Client: The target is 6-phosphogluconate phosphatase: MPAKPLIIFDCDGVLVDSEPISLAVLREALATEGISICDEDARRLFLGRSLATMLAIVKDDYGATLGDGFLEGLRRDLYARFRAELKPTHGIAAAWAELEAAGYAFCVASSSQPERIRLSLEIAGLLPLFAPPIFSASMVENGKPAPDLFLFAAGRMNRQPEECLVIEDSAAGISAAKAAGMRVFAYLGATHARSPGYRDQIAALHPDLMFDAMDNLVQRAAKV

The starting minibinder is: MKEKIIEFLQEILSVLKDLLEDGVYFASDVDSDEDRKIIYKILYIIVRLYKFFRRLLEEVEEE

Structure prediction before any mutation:
Amino acid sequence: MPAKPLIIFDCDGVLVDSEPISLAVLREALATEGISICDEDARRLFLGRSLATMLAIVKDDYGATLGDGFLEGLRRDLYARFRAELKPTHGIAAAWAELEAAGYAFCVASSSQPERIRLSLEIAGLLPLFAPPIFSASMVENGKPAPDLFLFAAGRMNRQPEECLVIEDSAAGISAAKAAGMRVFAYLGATHARSPGYRDQIAALHPDLMFDAMDNLVQRAAKV
Amino acid sequence: MKEKIIEFLQEILSVLKDLLEDGVYFASDVDSDEDRKIIYKILYIIVRLYKFFRRLLEEVEEE
């Protein structure tokens, strides 16, 4: 009988419904700098992308170089907005209780800085209720779509890649999991995943499963 | 009967799951850190009860 896999959860768009908030805060911050980008263009340009990529796009496409003061203000505004608005992914706390009761090991691996991850998990109740191991892209050399973060998490949890199951919502994250030699389920229940064409884009990456509700995650994981 | 015990345990687990989800969502809406901590203490007990009854259900089903 195969052992129960280590389940590696992405944070944004999987554990918390954070992407609409992050995009709104970014648009507001750019507007303060005189850079007006409509909601549709901001989604196309920035959704799911790193801060470094966003800065490069702003420089290359809008001719503006944003300093460290901008980034500090953005982070401050984002965290304030998270405290006011961030919601847990529907069904995730129950799914984690079910996983824990069934004897699964699980952890969090996110592109975000450790402080952001911990704040998100605190607001979602996942940190105080479960205290999962947390791994950040800041702990590795190359972020998603490179496999480094997921391989790092597996190594720290004493598991081989073929013993791991990744839960992701993004193209970069699905690509990272596949590059790591891990099975990956694509969660499509987040607000940003409802955008036209998003499901087709994710399907083209051939995740091992696509699902849109955390209900029955334990049963799905048992079939891996 | 054993079948009725299984049904009762499944009902308990369903209620505990609903309480956990409703409680976490409620806590995410609370402004006060101190009030949120109280809610999490309650929810932590609910998680422990869920694990207990889940183990008990598995024992009954394996017989």
């Amino acid at each position: 009988m195969p052992a129960k896999p280590l389940i590696i959860f992405d944070c944004d768009g999987v554990l918390v419904d954070s992407e609409p908030i992050s995009l709104a805060v970014l648009r507001e911050a750019l507007a303060t700098e005189g850079i007006s980008i409509c909601d549709e263009d901001a989604r196309r340009l920035f959704l799911g992308r790193s801060l470094a990529t966003m800065l490069a796009i702003v420089k290359d496409d809008y001719g503006a170089t944003l300093g460290d003061g901008f980034l500090e203000g953005l982070r401050r505004d984002l965290y304030a907005r998270f405290r006011a608005e961030l919601k847990p992914t529907h069904g995730i706390a129950a799914a984690w209780a079910e996983l824990e009761a069934a004897g699964y090991a699980f952890c969090v691996a996110s592109s975000s800085q450790p402080e952001r991850i911990r704040l998100s998990l605190e607001i979602a109740g996942l940190l105080p209720l479960f205290a999962p191991p947390i791994f950040s892209a800041s702990m590795v050399e190359n972020g998603k779509p490179a496999p480094d973060l997921f391989l790092f998490a597996a190594g720290r949890m004493n598991r081989q890649p073929e013993e791991c199951l990744v839960i992701e919502d993004s193209a970069a994250g699905i690509s990272a999991a596949k590059a790591a030699g891990m099975r990956v389920f694509a969660y499509l229940g987040a607000t940003h995943a409802r955008s036209p064409g998003y499901r087709d884009q994710i399907a083209a990456l051939h995740p091992d499963l696509m699902f849109d509700a955390m209900d029955n995650l334990v049963q799905r994981a048992a079939k891996v | 009967m054993k079948e009725k015990i299984i049904e009762f345990l499944q009902e308990i687990l369903s209620v505990l799951k609903d309480l956990l989800e409703d409680g976490v969502y409620f806590a995410s809406d609370v402004d006060s850190d101190e009030d949120r901590k109280i809610i999490y203490k309650i929810l932590y007990i609910i998680v422990r009860l869920y694990k207990f009854f889940r183990r008990l259900l598995e024992e009954v089903e394996e017989e």

How does it sit?

Consultant: Two binder helices form the interface. On helix 1, L20, E21 and V24 cover the target's P88, G91, A93 and A94, while K17 and D29 form salt bridges with target E98 and K87. Helix 2 lies along target P128, L129, F130 and the helical stretch from A97 to A101. All structures and binding effects here are computed predictions, not experimental findings.

Client: On helix 1, L20 rests on target A93, and S28 grazes the loop around target K87. What happens to affinity with L20M/S28Y?

Consultant: Predicted affinity falls sharply. M20 shifts to target A94 and A97, and Y28 hydrogen-bonds to the target backbone at A84, E85 and L86, but binder K17 trades target E98 for D215. The larger side chains may displace the helix.

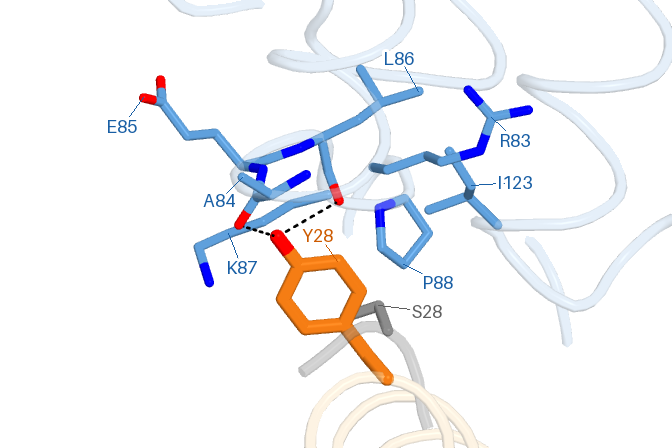
S28Y near target A84, E85 and L86, with the old side chain gray, the new one orange and target residues blue. In every panel, a dashed line is a polar contact in that particular model; a bond that most other predictions lack is treated as absent in the text.

Client: R54, on helix 2, touches target A101. Does R54H make the binder stickier?

Consultant: Yes, it is predicted to be stickier, and this mutant becomes the baseline. H54 covers both target A101 and A102. A compact ring probably suits these alanines better than a long, charged chain.

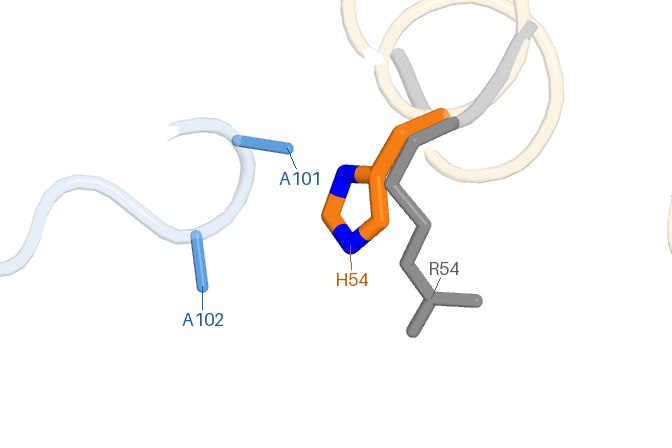
R54H beside target A101 and A102.

Client: On helix 2, Y44 lies against target L129 and R48 pairs with target E100. How would you classify the effect of Y44H/R48P on binding?

Consultant: Decreased, in the prediction. H44 keeps that contact and bonds to the backbone of target P128, but P48 loses the salt bridge. Proline probably also distorts the helix.

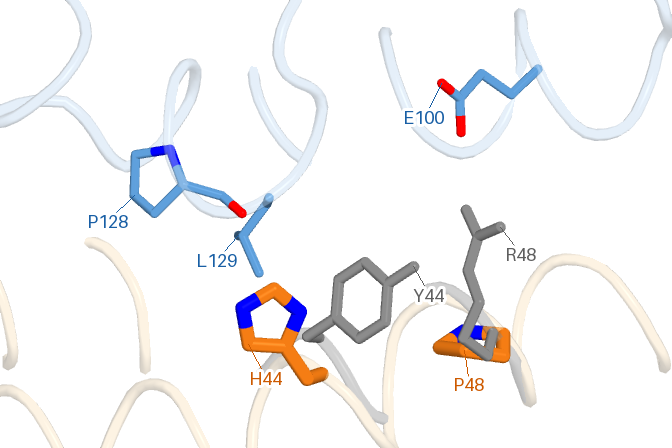
Y44H/R48P with target E100, P128 and L129.

Client: E21 hydrogen-bonds to the target backbone from G91 to A94, and Y50, on helix 2, covers target A97, E98 and A101. Does E21K/Y50L bind better?

Consultant: No, it is expected to bind worse. K21 gains a salt bridge to target D215 but gives up the backbone bonds, and L50 no longer reaches target A101. Either loss could be responsible.

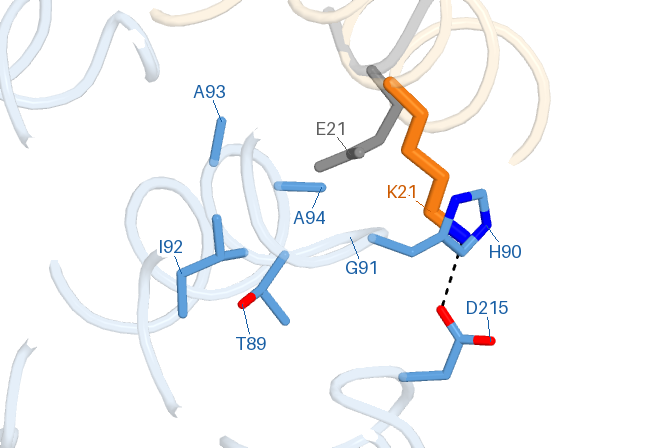
E21K near target G91, A94 and D215.

Client: With E21 on that backbone and Y44 on target L129, does E21N/Y44R improve binding?

Consultant: Yes, predicted binding improves, and both changes join the baseline. N21 sits against target G91 and A94, bonding to the latter's backbone. R44 keeps target L129 and bonds to the backbone of P128. A neutral amide may be easier to bury than glutamate, but neither change can be credited alone.

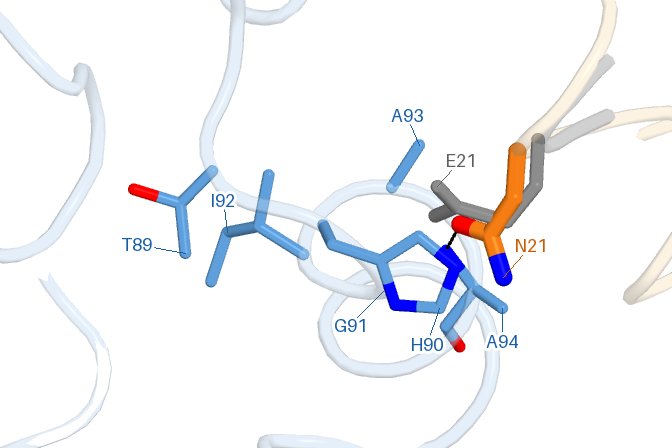
E21N beside target G91, A93 and A94.

Client: I46, on helix 2, has no lasting target contact. What does I46V do to affinity?

Consultant: Computed affinity holds steady, and the baseline keeps I46. Valine also stays off the target, so the missing methyl group probably matters little.

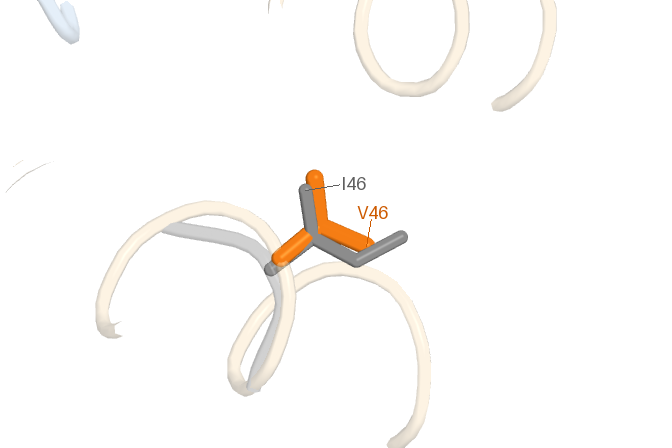
I46V, with no target residue close enough to draw.

Client: K17 touches target A94 and pairs with target E98. Is K17N stickier?

Consultant: No, it is modelled as less sticky. N17 still touches A94, but the salt bridge is gone. This lone change suggests that lysine's charge and reach matter here.

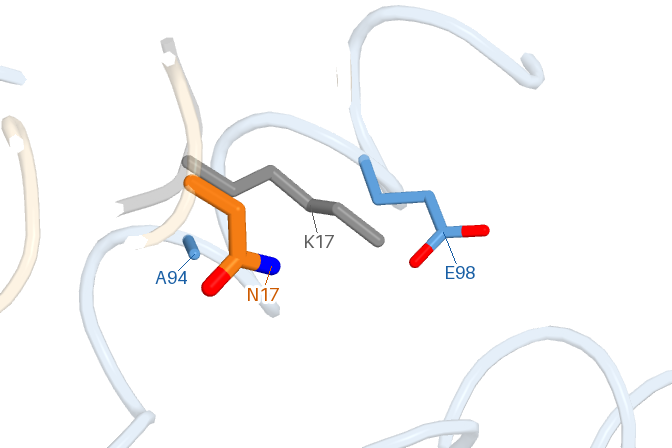
K17N with target A94 and E98.

Client: N21 and R44 bond to the backbones of target A94 and P128, respectively. Is binding increased, decreased or unchanged by N21S/R44F?

Consultant: Predicted binding is decreased. S21 only brushes target G91 and A94, while F44 keeps contact with target L129. Both hydrogen bonds disappear, probably because serine is too short and phenylalanine's ring has no donor.

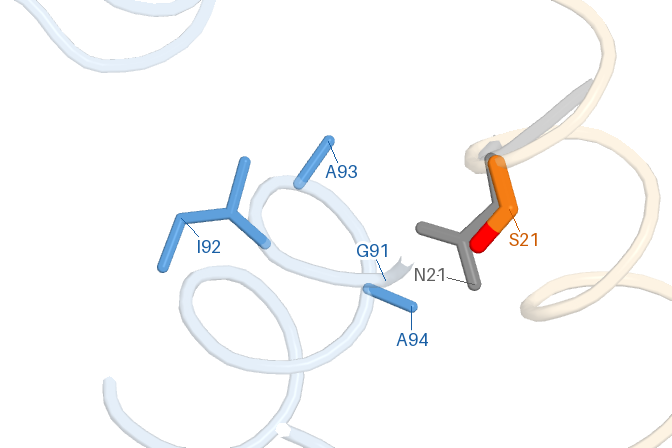
N21S near target G91 and A94.

Client: K4, on helix 1, has no steady partner. Y40, on helix 2, touches target G125 and P128 and bonds to the backbone of E122. Does K4E/Y40L bind better?

Consultant: Yes, computed binding goes up, making this the baseline. L40 rests on target P128 and binder S28 settles against target I123, although R44 loses its backbone bond. The smaller leucine may allow closer seating, but a charge effect from E4 remains possible.

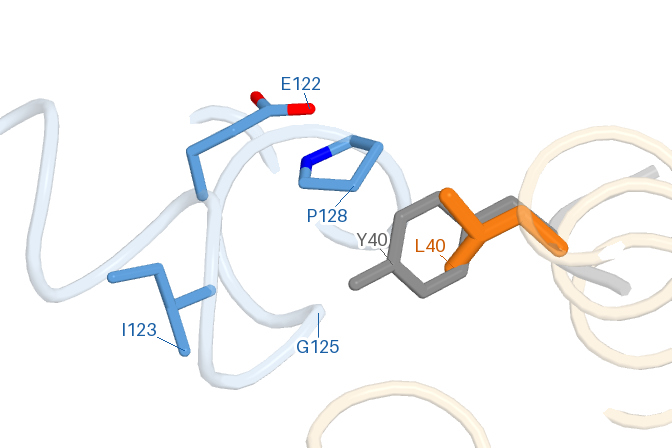
Y40L with target E122, I123, G125 and P128.

Client: V24 meets target P88 and A93, and L43, on helix 2, meets target L129. Does V24L/L43I improve binding?

Consultant: No, it makes predicted binding far worse. L24 additionally reaches target A124, G125 and L126, and I43 keeps L129, but binder N21, S28 and L40 all lose packing. Extra bulk at position 24 may prop the surfaces apart.

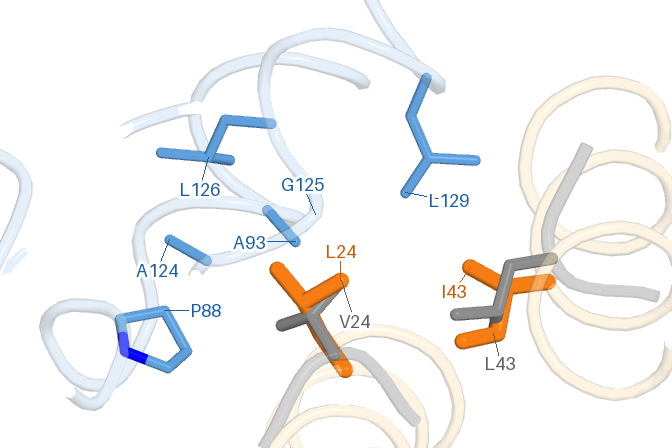
V24L/L43I among target P88, A93, L126 and L129.

Client: L20 now only skims target A93, A94 and A97, while Y50 covers target A97, E98 and A101. What happens to affinity with L20H/Y50F?

Consultant: Expected affinity falls steeply. No reliable binding arrangement emerges, so contacts cannot explain it. Polar histidine facing alanines, or the loss of tyrosine's hydroxyl, could contribute.

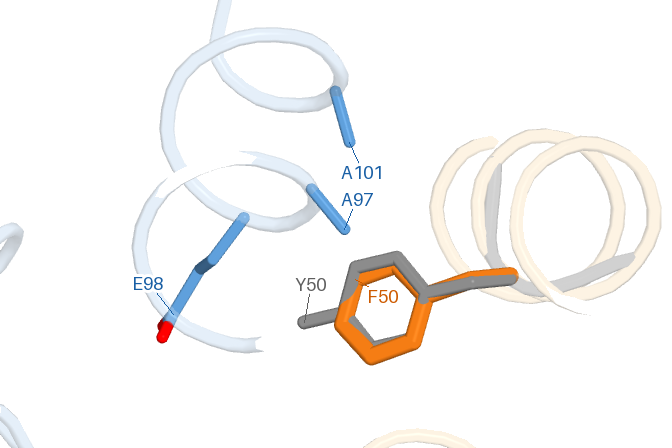
Y50F laid onto the baseline's pose, beside target A97, E98 and A101.

Client: D29 pairs with target K87, and L43 leans on target L129. Does D29S/L43F make the binder stickier?

Consultant: No, much less sticky, by prediction. S29 hydrogen-bonds to K87 and F43 still meets L129, but binder N21 and S28 lose packing against target A94 and I123. The bulky ring may shift the binder, or the lost salt bridge may matter.

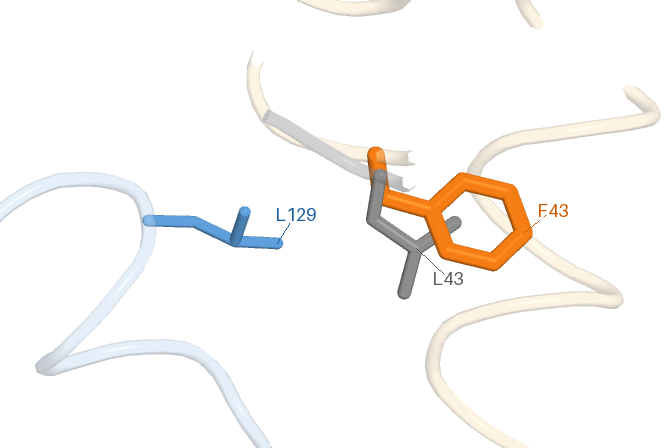
L43F against target L129.

Client: L40 touches target P128, and Y50 spans target A97, E98 and A101. How would you classify L40Y/Y50R?

Consultant: Modelled binding is greatly decreased. Y40 regains target E122 and G125, while binder S28 loses target I123. R50 forms a salt bridge with target E98 but leaves the alanines, which is probably a poor exchange.

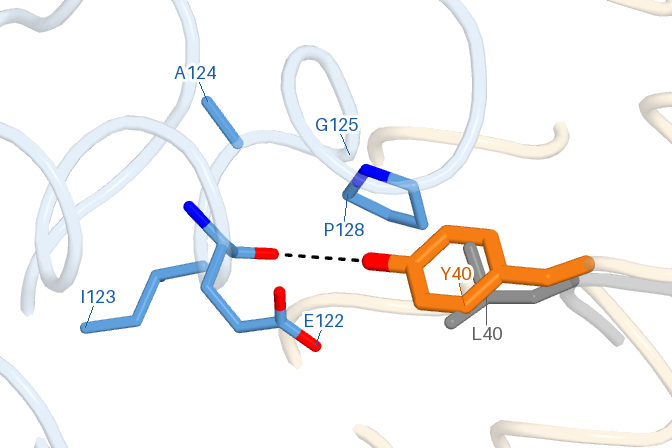
L40Y near target E122, G125 and P128.

Client: Back to D29 and its salt bridge with target K87: does D29I bind better?

Consultant: No, predicted binding stays about the same, so D29 remains. I29 lies against K87, and binder S28 loses target I123. The salt bridge seems replaceable, which points toward phenylalanine as the likelier problem in D29S/L43F.

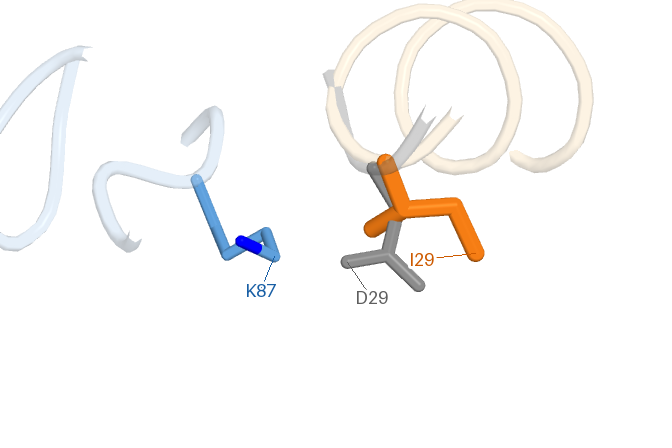
D29I beside target K87.

Client: K17 pairs with target E98, and N21 nestles against target G91 and A94. Does K17H/N21Y improve binding?

Consultant: No, computed binding is far worse. H17 touches E98 without the salt bridge. Y21 reaches target H90 and D215, but binder S28 and L40 lose their packing. The lost charge and the large ring's disturbance of the fit plausibly outweigh the new contacts.

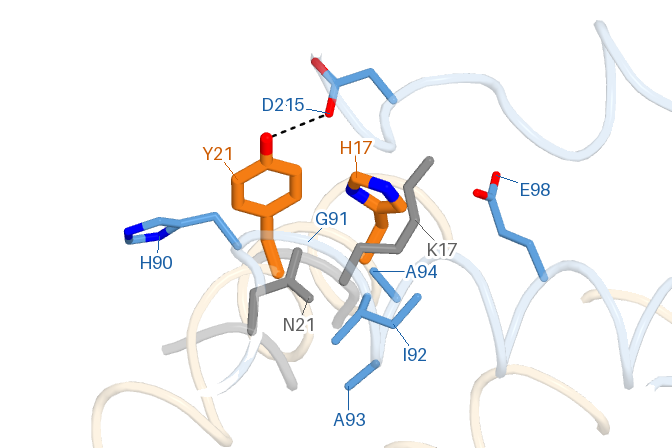
K17H/N21Y with target H90, G91, A94, E98 and D215.

Client: Which design is best overall?

Consultant: The mutant carrying K4E/E21N/Y40L/Y44R/R54H. It is predicted to bind far better than the start, with a confidently modelled interface: MKEEIIEFLQEILSVLKDLLNDGVYFASDVDSDEDRKIILKILRIIVRLYKFFHRLLEEVEEE

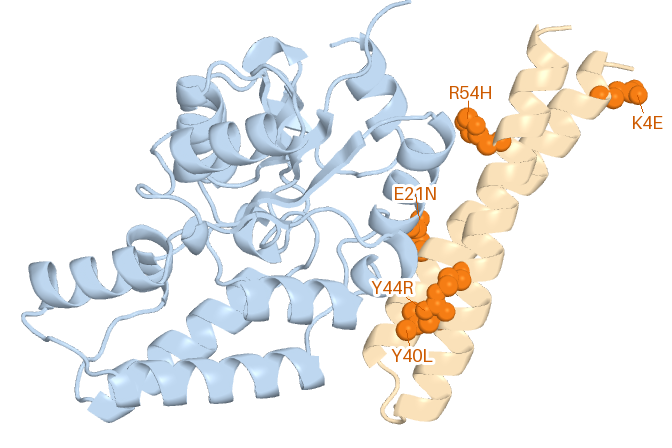
The final complex, with the target pale blue, the binder pale orange and the changed side chains as orange spheres.

Client: What does this target want from a binder?

Consultant: The predictions favor a close fit over its alanine-rich helix and neighboring loops. On binder helix 1, that means a long, positive side chain at 17 for target E98, a modest amide at 21 for the backbone of target A94, and small residues at 24 and 28. Position 29 accepts aspartate or isoleucine.

On helix 2, they favor leucines at 40 and 43 and arginine at 44 against target P128 and L129, tyrosine at 50 across target A97 and A101, and compact histidine at 54 for target A101 and A102. Binder V47 and K51 also meet target F130 and E100, though no mutant probes them.

The evidence is cleanest at 17 and 54, since most other preferences come from paired changes. The predictions argue against proline within helix 2, replacing L20 or Y50, and extra bulk at 21, 24, 28 or 43, where enlarged side chains come with lost contacts elsewhere.